The target is a glyoxalase from Gammaproteobacteria, possibly a single domain of the protein, and the binder is a nanobody.

Target sequence: MREQAENFVMHLLVEDVDAWHRHLSESGLTERFAVRMGDLVDQPWGMREFVLFDPSGVLWHIAQNI

Starting nanobody: QVQLVESGGGLVQAGGSLRLSCAASGRTAYIEDMGWFRQAPGKERDIVAAITENGELTYYADSVKGRFTISRDNAKNTVYLQMNSLKPEDTAVYYCNADYRDLLAPRYGNSWGQGTQVTVSS

Predicted complex (target, then binder):
């Protein structure tokens, strides 16, 4: 579908990005699927975020307003 | 608002190599993640490879792992696809895609290039 091709990058706004990062890091997901999760970073546009590829190749930005 | 220009496609024999380039430009746009997609005639456009803004994470479709390498040069806002050990099944139009942030109107945008043809003869 066209929506799948046009949505390769997804942006998810969360209330507690540090908790999300910790949960996903502890889940074993990266080992099971040989995928990598990025480190938390404070972006100059006022968001704290990390990124990860899911198994289908969708890149997720998981971010909190700061 | 972001323009993408692909180059490097062509005709190559099976087992050969090609290197694709895609240069991104845009006023007041921060170019983030970039990727390569391909579409064969009568097929849907599929992801081939993608790379994060800082270049530390990459993704490859299973069909190209070990043969294709994505890389980027952020000083030039350019992404590359090194394609080795090409197969007839790799024949497609290859499209560059970039995710970006518009800094004047803080929102995300996404742009596609016009595509470059890769044809692998058996």
């Amino acid at each position: 579908m066209r929506e799948q091709a046009e949505n390769f990058v997804m942006h998810l706004l969360v209330e507690d990005v540090d908790a999300w990062h910790r949960h996903l890091s502890e889940s074993g997901l990266t080992e099971r699927f040989a995928v990598r999760m990025g480190d938390l970073v404070d972006q100059p546009w006022g968001m704290r975020e990390f990124v990860l590829f899911d198994p289908s190749g969708v890149l997720w930005h998981i971010a909190q307003n700061i | 608002q972001v323009q993408l220009v692909e180059s490097g496609g062509g005709l190559v024999q099976a087992g050969g190599s090609l290197r694709l380039s895609c240069a991104a430009s845009g006023r007041t746009a921060y170019i983030e993640d970039m990727g390569w997609f391909r579409q064969a005639p009568g097929k849907e456009r599929d992801i081939v490879a993608a790379i994060t803004e800082n270049g530390e994470l990459t993704y490859y479709a299973d069909s190209v792992k070990g043969r294709f390498t994505i890389s980027r040069d952020n000083a030039k806002n350019t992404v590359y696809l090194q394609m080795n050990s090409l197969k007839p099944e790799d024949t497609a139009v290859y499209y560059c895609n970039a995710d970006y942030r518009d800094l004047l109107a803080p929102r995300y945008g996404n742009s596609w290039g016009q595509g470059t043809q890769v044809t692998v003869s058996s």

The site spans target strands carrying Val9, His11, Gln43, Phe53, Leu59 and His61, and loops carrying Phe8, Arg36 to Asp39, and Trp45. All structures and outcomes here are computed, and none comes from an experiment. Substitutions are always in the nanobody, numbered sequentially rather than by an antibody scheme. Each variant is made from the running best and compared with it.

## Variant 1

What do G35K in CDR1 and D99N in CDR3 do together? Predicted affinity is about the same, and the starting design stays. Binder Asp99 packs on target Val9 and hydrogen-bonds to target His11, whereas both new side chains only graze Val9. Binder Ala50 and Asn97 also leave target Phe8. The contacts do not explain why these losses cost so little.

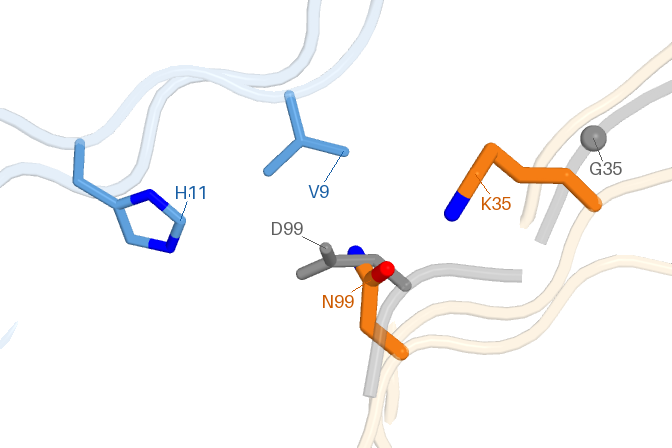
D99N and G35K near target Val9 and His11, with old side chains gray, new ones orange and target residues blue. Each close-up shows one of several predicted models, with close polar atoms joined by dashes; the text follows the consensus of the predictions, so the two can differ.

## Variant 2

How does N97H in CDR3 fare? It is predicted to improve binding and becomes the running best. Both residues pack on target Phe8, but histidine's ring may suit that aromatic neighbor better. Hydrogen bonds also shift: binder Glu53 gains one to target Gln43 and binder Tyr108 one to target Trp45, while binder Asp99 loses its bond to target His11.

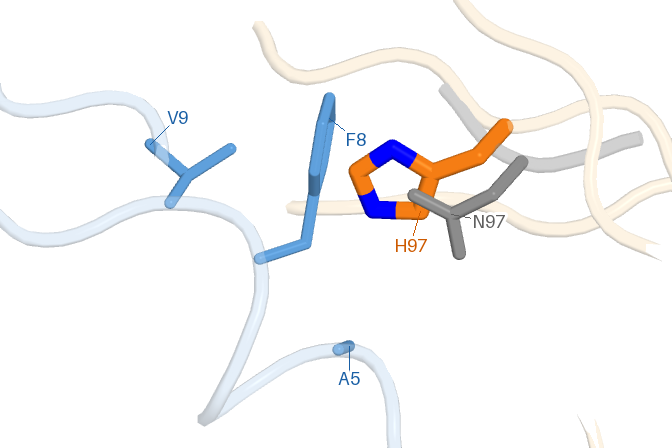
N97H near target Ala5, Phe8 and Val9.

## Variant 3

What follows from Y59R in CDR2? Computed binding goes down sharply. The tyrosine lies against target Phe53, Ser56 and Gly57, and with arginine the complex cannot be placed reliably. In this background, a flexible, charged chain apparently cannot stand in for the ring.

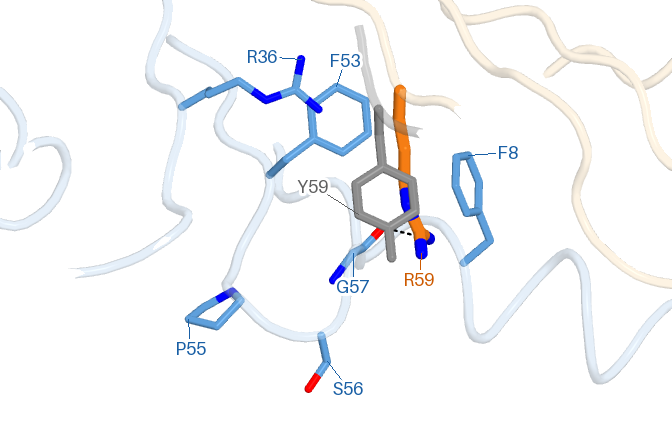
Y59R near target Phe53, Ser56 and Gly57.

## Variant 4

What about T52Y in CDR2 with R101F in CDR3? The pair ranks lower. Binder position 52 trades packing on target Phe53 and Leu59 for packing on Val51 and hydrogen bonds to Gln43 and Glu49. Binder Phe101 meets target Trp45 as arginine does, but binder Glu56 loses hold of target Gly38 and Asp39. The bulky tyrosine may displace CDR2, though neither substitution is tested alone.

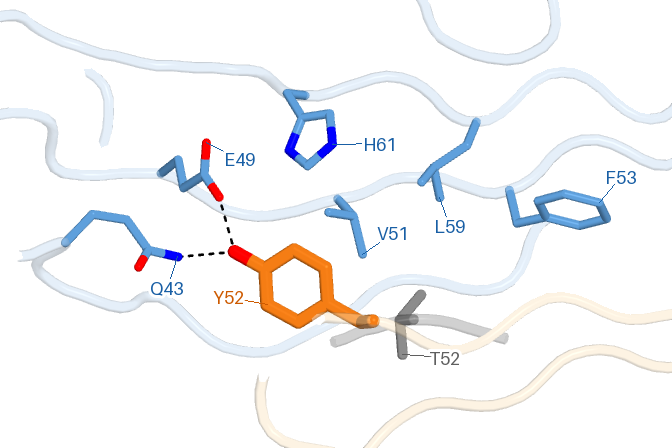
T52Y near target Gln43, Glu49, Val51, Phe53 and Leu59.

## Variant 5

How does CDR2 respond to A50P and L57G? Predicted affinity is far lower, and the pose is uncertain. Binder Ala50 rests on target Phe8 and Phe53, and binder Leu57 on target Arg36, Met37, Val51 and Phe53. Glycine removes that hydrophobic side chain, while proline may distort the backbone; either could be responsible.

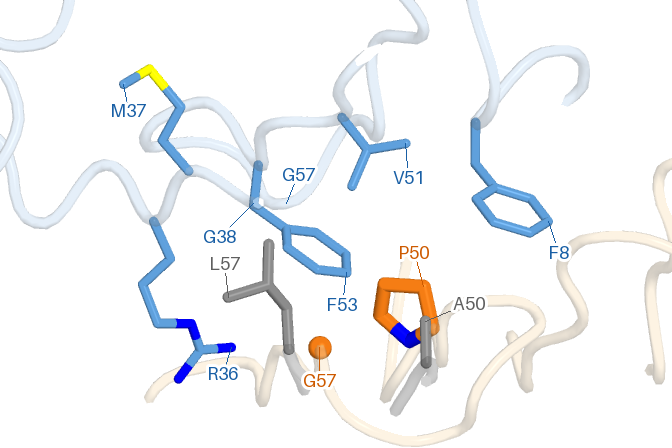
L57G and A50P near target Phe8, Arg36, Met37, Val51 and Phe53.

## Variant 6

What does E56L in CDR2 do? It is predicted to impair binding severely. The glutamate packs on target Gly38 and hydrogen-bonds to the backbone of Asp39, despite that residue's like charge. Leucine yields no dependable pose, perhaps because a branched, nonpolar group sits poorly against this polar edge.

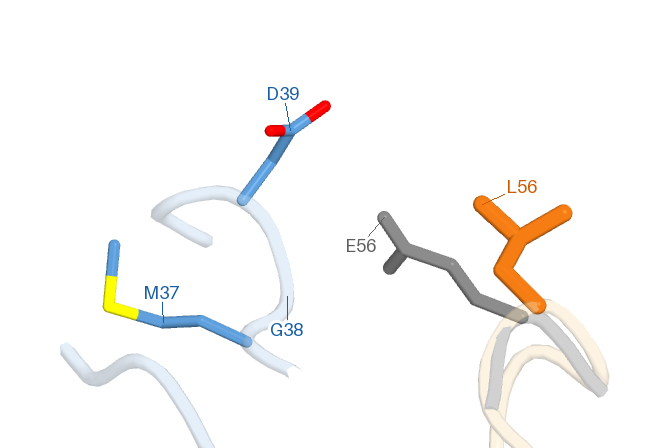
E56L near target Gly38 and Asp39.

## Variant 7

Where does Y108K in CDR3 rank? It ranks much lower. The tyrosine packs on target His11 and Trp45 and hydrogen-bonds to the latter. Lysine keeps only the His11 contact, and binder Asp99 comes away from target Val9. A broad ring probably fits here better than a thin, charged chain.

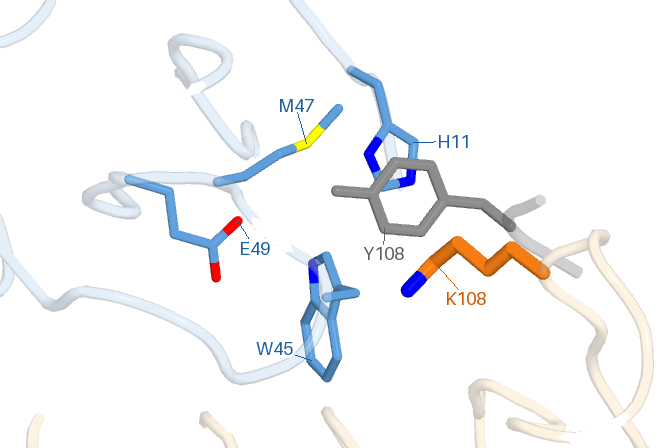
Y108K near target His11 and Trp45.

## Variant 8

What is the effect of P106G in CDR3? Computed binding goes up, and this becomes the running best. Neither residue touches the target consistently, so contacts offer no explanation. Glycine may let the loop settle more comfortably.

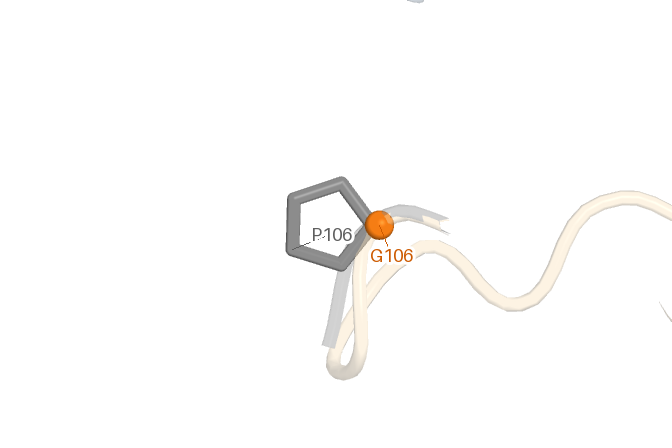
P106G, with no target residue close enough to be drawn.

## Variant 9

How do D33G in CDR1 and L57V in CDR2 fare? The calculation strongly disfavors them and finds no reliable pose. Binder Asp33 packs on target Leu59 and hydrogen-bonds to target His61, which a glycine has no side chain to do. Valine may also fall short of leucine's patch around target Met37 and Phe53. The two effects cannot be separated.

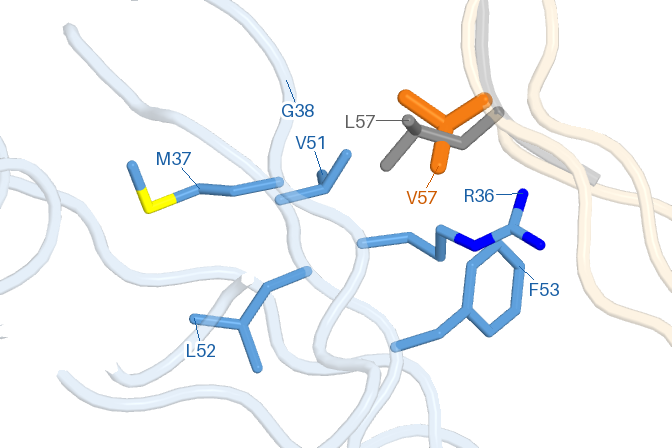
L57V near target Arg36, Met37, Val51 and Phe53.

## Variant 10

What happens with D33E in CDR1 and Y59V in CDR2? Predicted affinity is much lower. Glutamate preserves the contacts with target Leu59 and His61, but valine reaches only target Phe53, giving up Ser56 and Gly57. Binder Thr52 and Leu57 lose some packing too. This suggests valine is too short, although the longer acid could also push the surfaces apart.

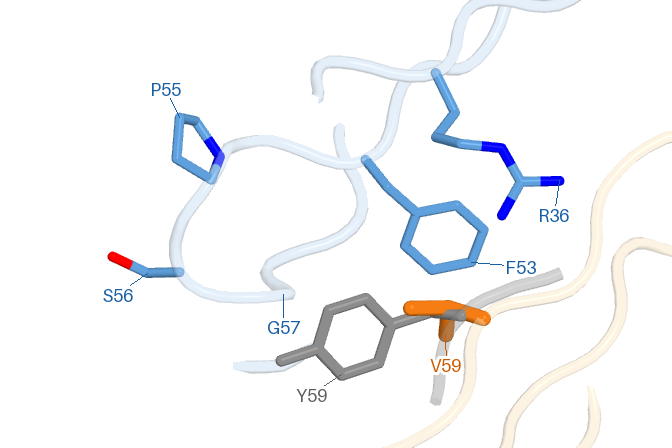
Y59V near target Phe53, Ser56 and Gly57.

## Variant 11

What comes of E32Y in CDR1 with E53G in CDR2? Computed binding goes down steeply. Binder position 32 leaves target Trp45 and a like-charge encounter with Glu49, instead hydrogen-bonding to target Gln43 and Glu49 and packing on Gln43 and His61. Glycine gives up binder position 53's bond to target Gln43. The new contacts evidently do not make up for the pair's costs.

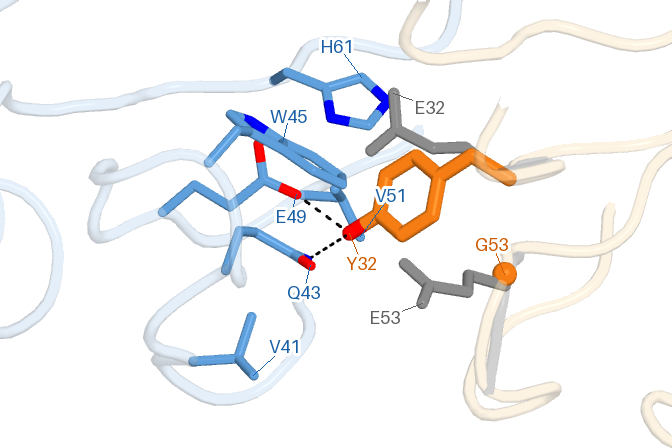
E32Y and E53G near target Gln43, Trp45, Glu49 and His61.

## Variant 12

How does CDR3 take H97N and R101Y? The pair is predicted to impair binding. Binder His97 only brushes target Ala5 and Val9 in this background, while asparagine packs on target Phe8. Tyrosine keeps arginine's contact with target Trp45. Binder Glu53 loses its bond to target Gln43, the one gained with N97H, so the reversal plausibly contributes.

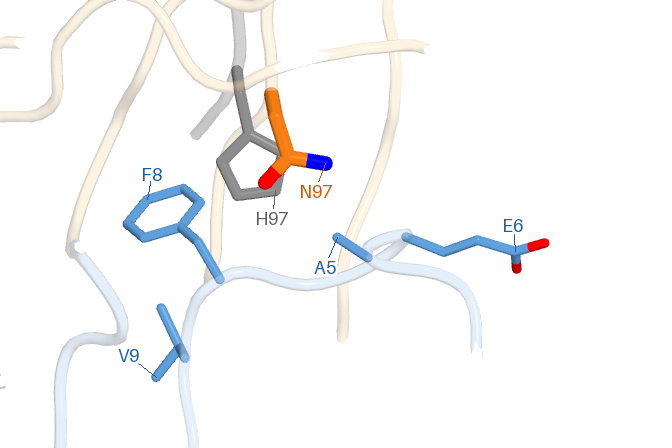
H97N near target Ala5, Phe8 and Val9.

## Variant 13

What do E32L and G35F do in CDR1? Predicted affinity is higher, and both enter the running best. Leucine keeps the packing on target Trp45 without placing a negative charge beside target Glu49. Phenylalanine reaches target Val9, where glycine makes no lasting contact. Either or both may outweigh the packing lost between binder Tyr59 and target Ser56, and between binder Tyr108 and target Trp45.

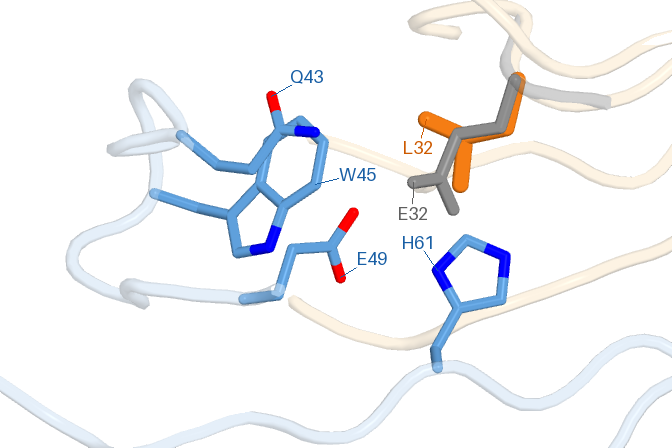
E32L near target Trp45 and Glu49.

## Variant 14

How does Y108T in CDR3 compare? It ranks lower. The tyrosine packs on target His11, which threonine scarcely reaches, and binder Tyr30 slips off target Pro44. As with lysine, losing the ring seems costly.

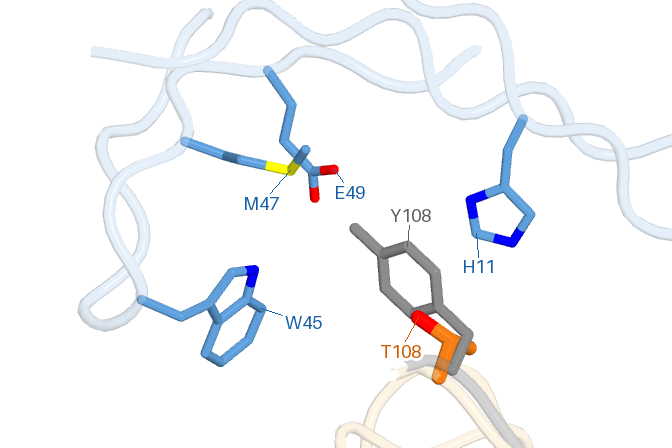
Y108T near target His11 and Trp45.

## Variant 15

What does L57F in CDR2 bring? It is strongly disfavored by the calculation. Phenylalanine retains target Arg36, Met37 and Val51 and adds Gly38, but loses Phe53. Binder Ala50 also leaves target Phe53, and binder Thr52 leaves target Val51, although binder Asp99 regains its bond to target His11. The rigid ring probably fits this patch less well than leucine.

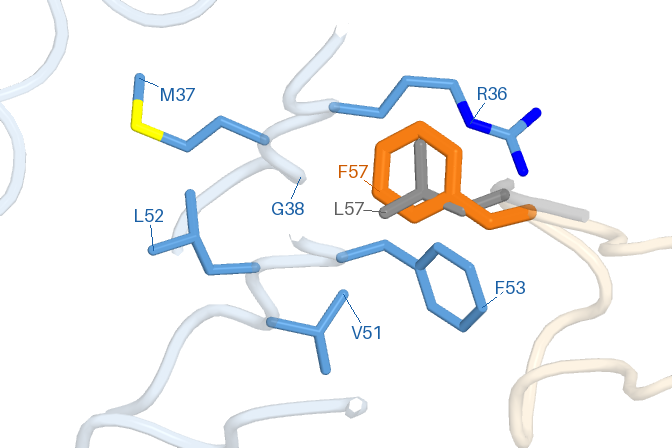
L57F near target Arg36, Met37, Gly38, Val51 and Phe53.

## Variant 16

What happens with E56A in CDR2? Computed binding hardly moves, and the running best keeps its glutamate. Alanine drops the contacts with target Gly38 and Asp39, but also the repulsion from Asp39, so the effects may cancel. The earlier result with leucine therefore more likely reflects its shape or hydrophobic bulk than the lost hydrogen bond.

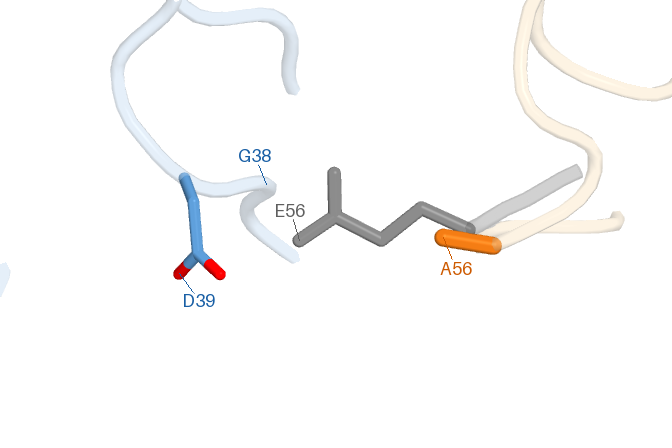
E56A near target Gly38 and Asp39.

## Variant 17

How do E53R and Y59R fare together in CDR2? They are predicted to improve binding, and both are carried forward. Binder Arg53 keeps the bond to target Gln43, adds packing on Trp45 and removes a like charge near Glu49. Binder Arg59 packs on target Phe53 and Gly57, as tyrosine does, and adds a hydrogen bond to the Gly57 backbone. Y59R alone ranks far lower in variant 3, so its effect appears to depend on E53R or on the substitutions adopted in between.

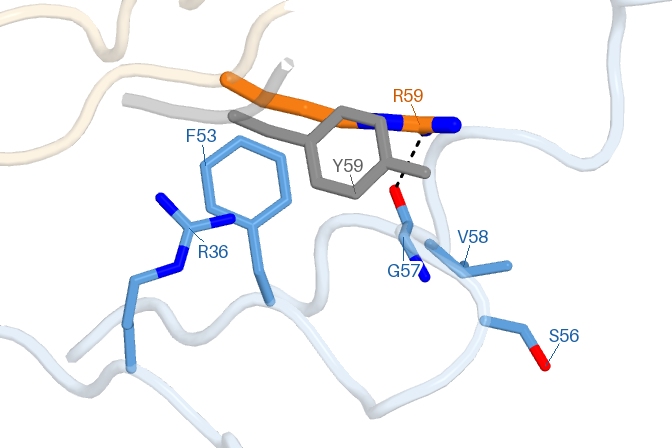
Y59R near target Phe53 and Gly57.

## Variant 18

What results from F35G in CDR1 with R53W in CDR2? Predicted affinity is far lower. Glycine gives up the phenylalanine's packing on target Phe8 and Val9. Tryptophan packs on target Val41 and Gln43 but lacks arginine's Gln43 hydrogen bond and Trp45 contact. Both losses may matter, and a regained bond from binder Tyr108 to target Trp45 does not offset them.

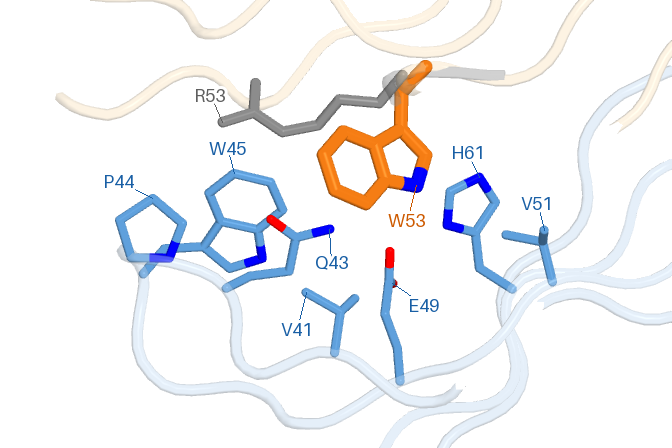
R53W near target Val41, Gln43 and Trp45.

## What the target wants

The overall best is variant 17, carrying E32L, G35F, E53R, Y59R, N97H and P106G. It ranks far higher than the starting design, and its interface is predicted with confidence.

Final nanobody: QVQLVESGGGLVQAGGSLRLSCAASGRTAYILDMFWFRQAPGKERDIVAAITRNGELTRYADSVKGRFTISRDNAKNTVYLQMNSLKPEDTAVYYCHADYRDLLAGRYGNSWGQGTQVTVSS

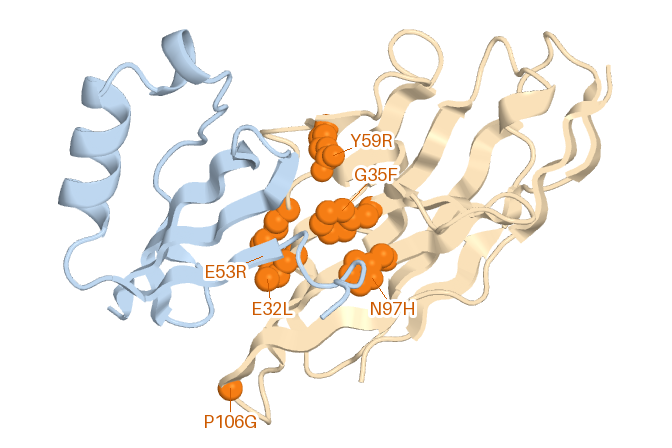
The final complex, with the target pale blue, the binder pale orange and side chains that differ from the start as orange spheres.

The predictions favor rings against target Phe8 and Val9, supplied by binder Phe35, Phe37 and His97, and a tyrosine at binder position 108 against target His11. Target Trp45 is covered by binder Tyr30, Leu32, Arg53 and Arg101. Near target Glu49, the favored designs shed the acids at binder positions 32 and 53, while Arg53 preserves a hydrogen bond to target Gln43.

Across the strands, the calculation favors keeping binder Asp33 at target His61, a compact Thr52 on target Leu59, and Leu57 against target Met37, Val51 and Phe53. Binder position 59 seems to need enough length to span target Phe53 and Gly57, with tyrosine or, in a suitable background, arginine. Binder position 56 tolerates glutamate or alanine, and glycine is preferred to proline at 106.

The predictions argue against leucine at binder position 56, phenylalanine at 57, and lysine or threonine at 108. Shrinking binder residues 33, 35, 53 or 57 to glycine, and putting tyrosine at 52 or tryptophan at 53, are also disfavored, though each is seen only alongside another substitution.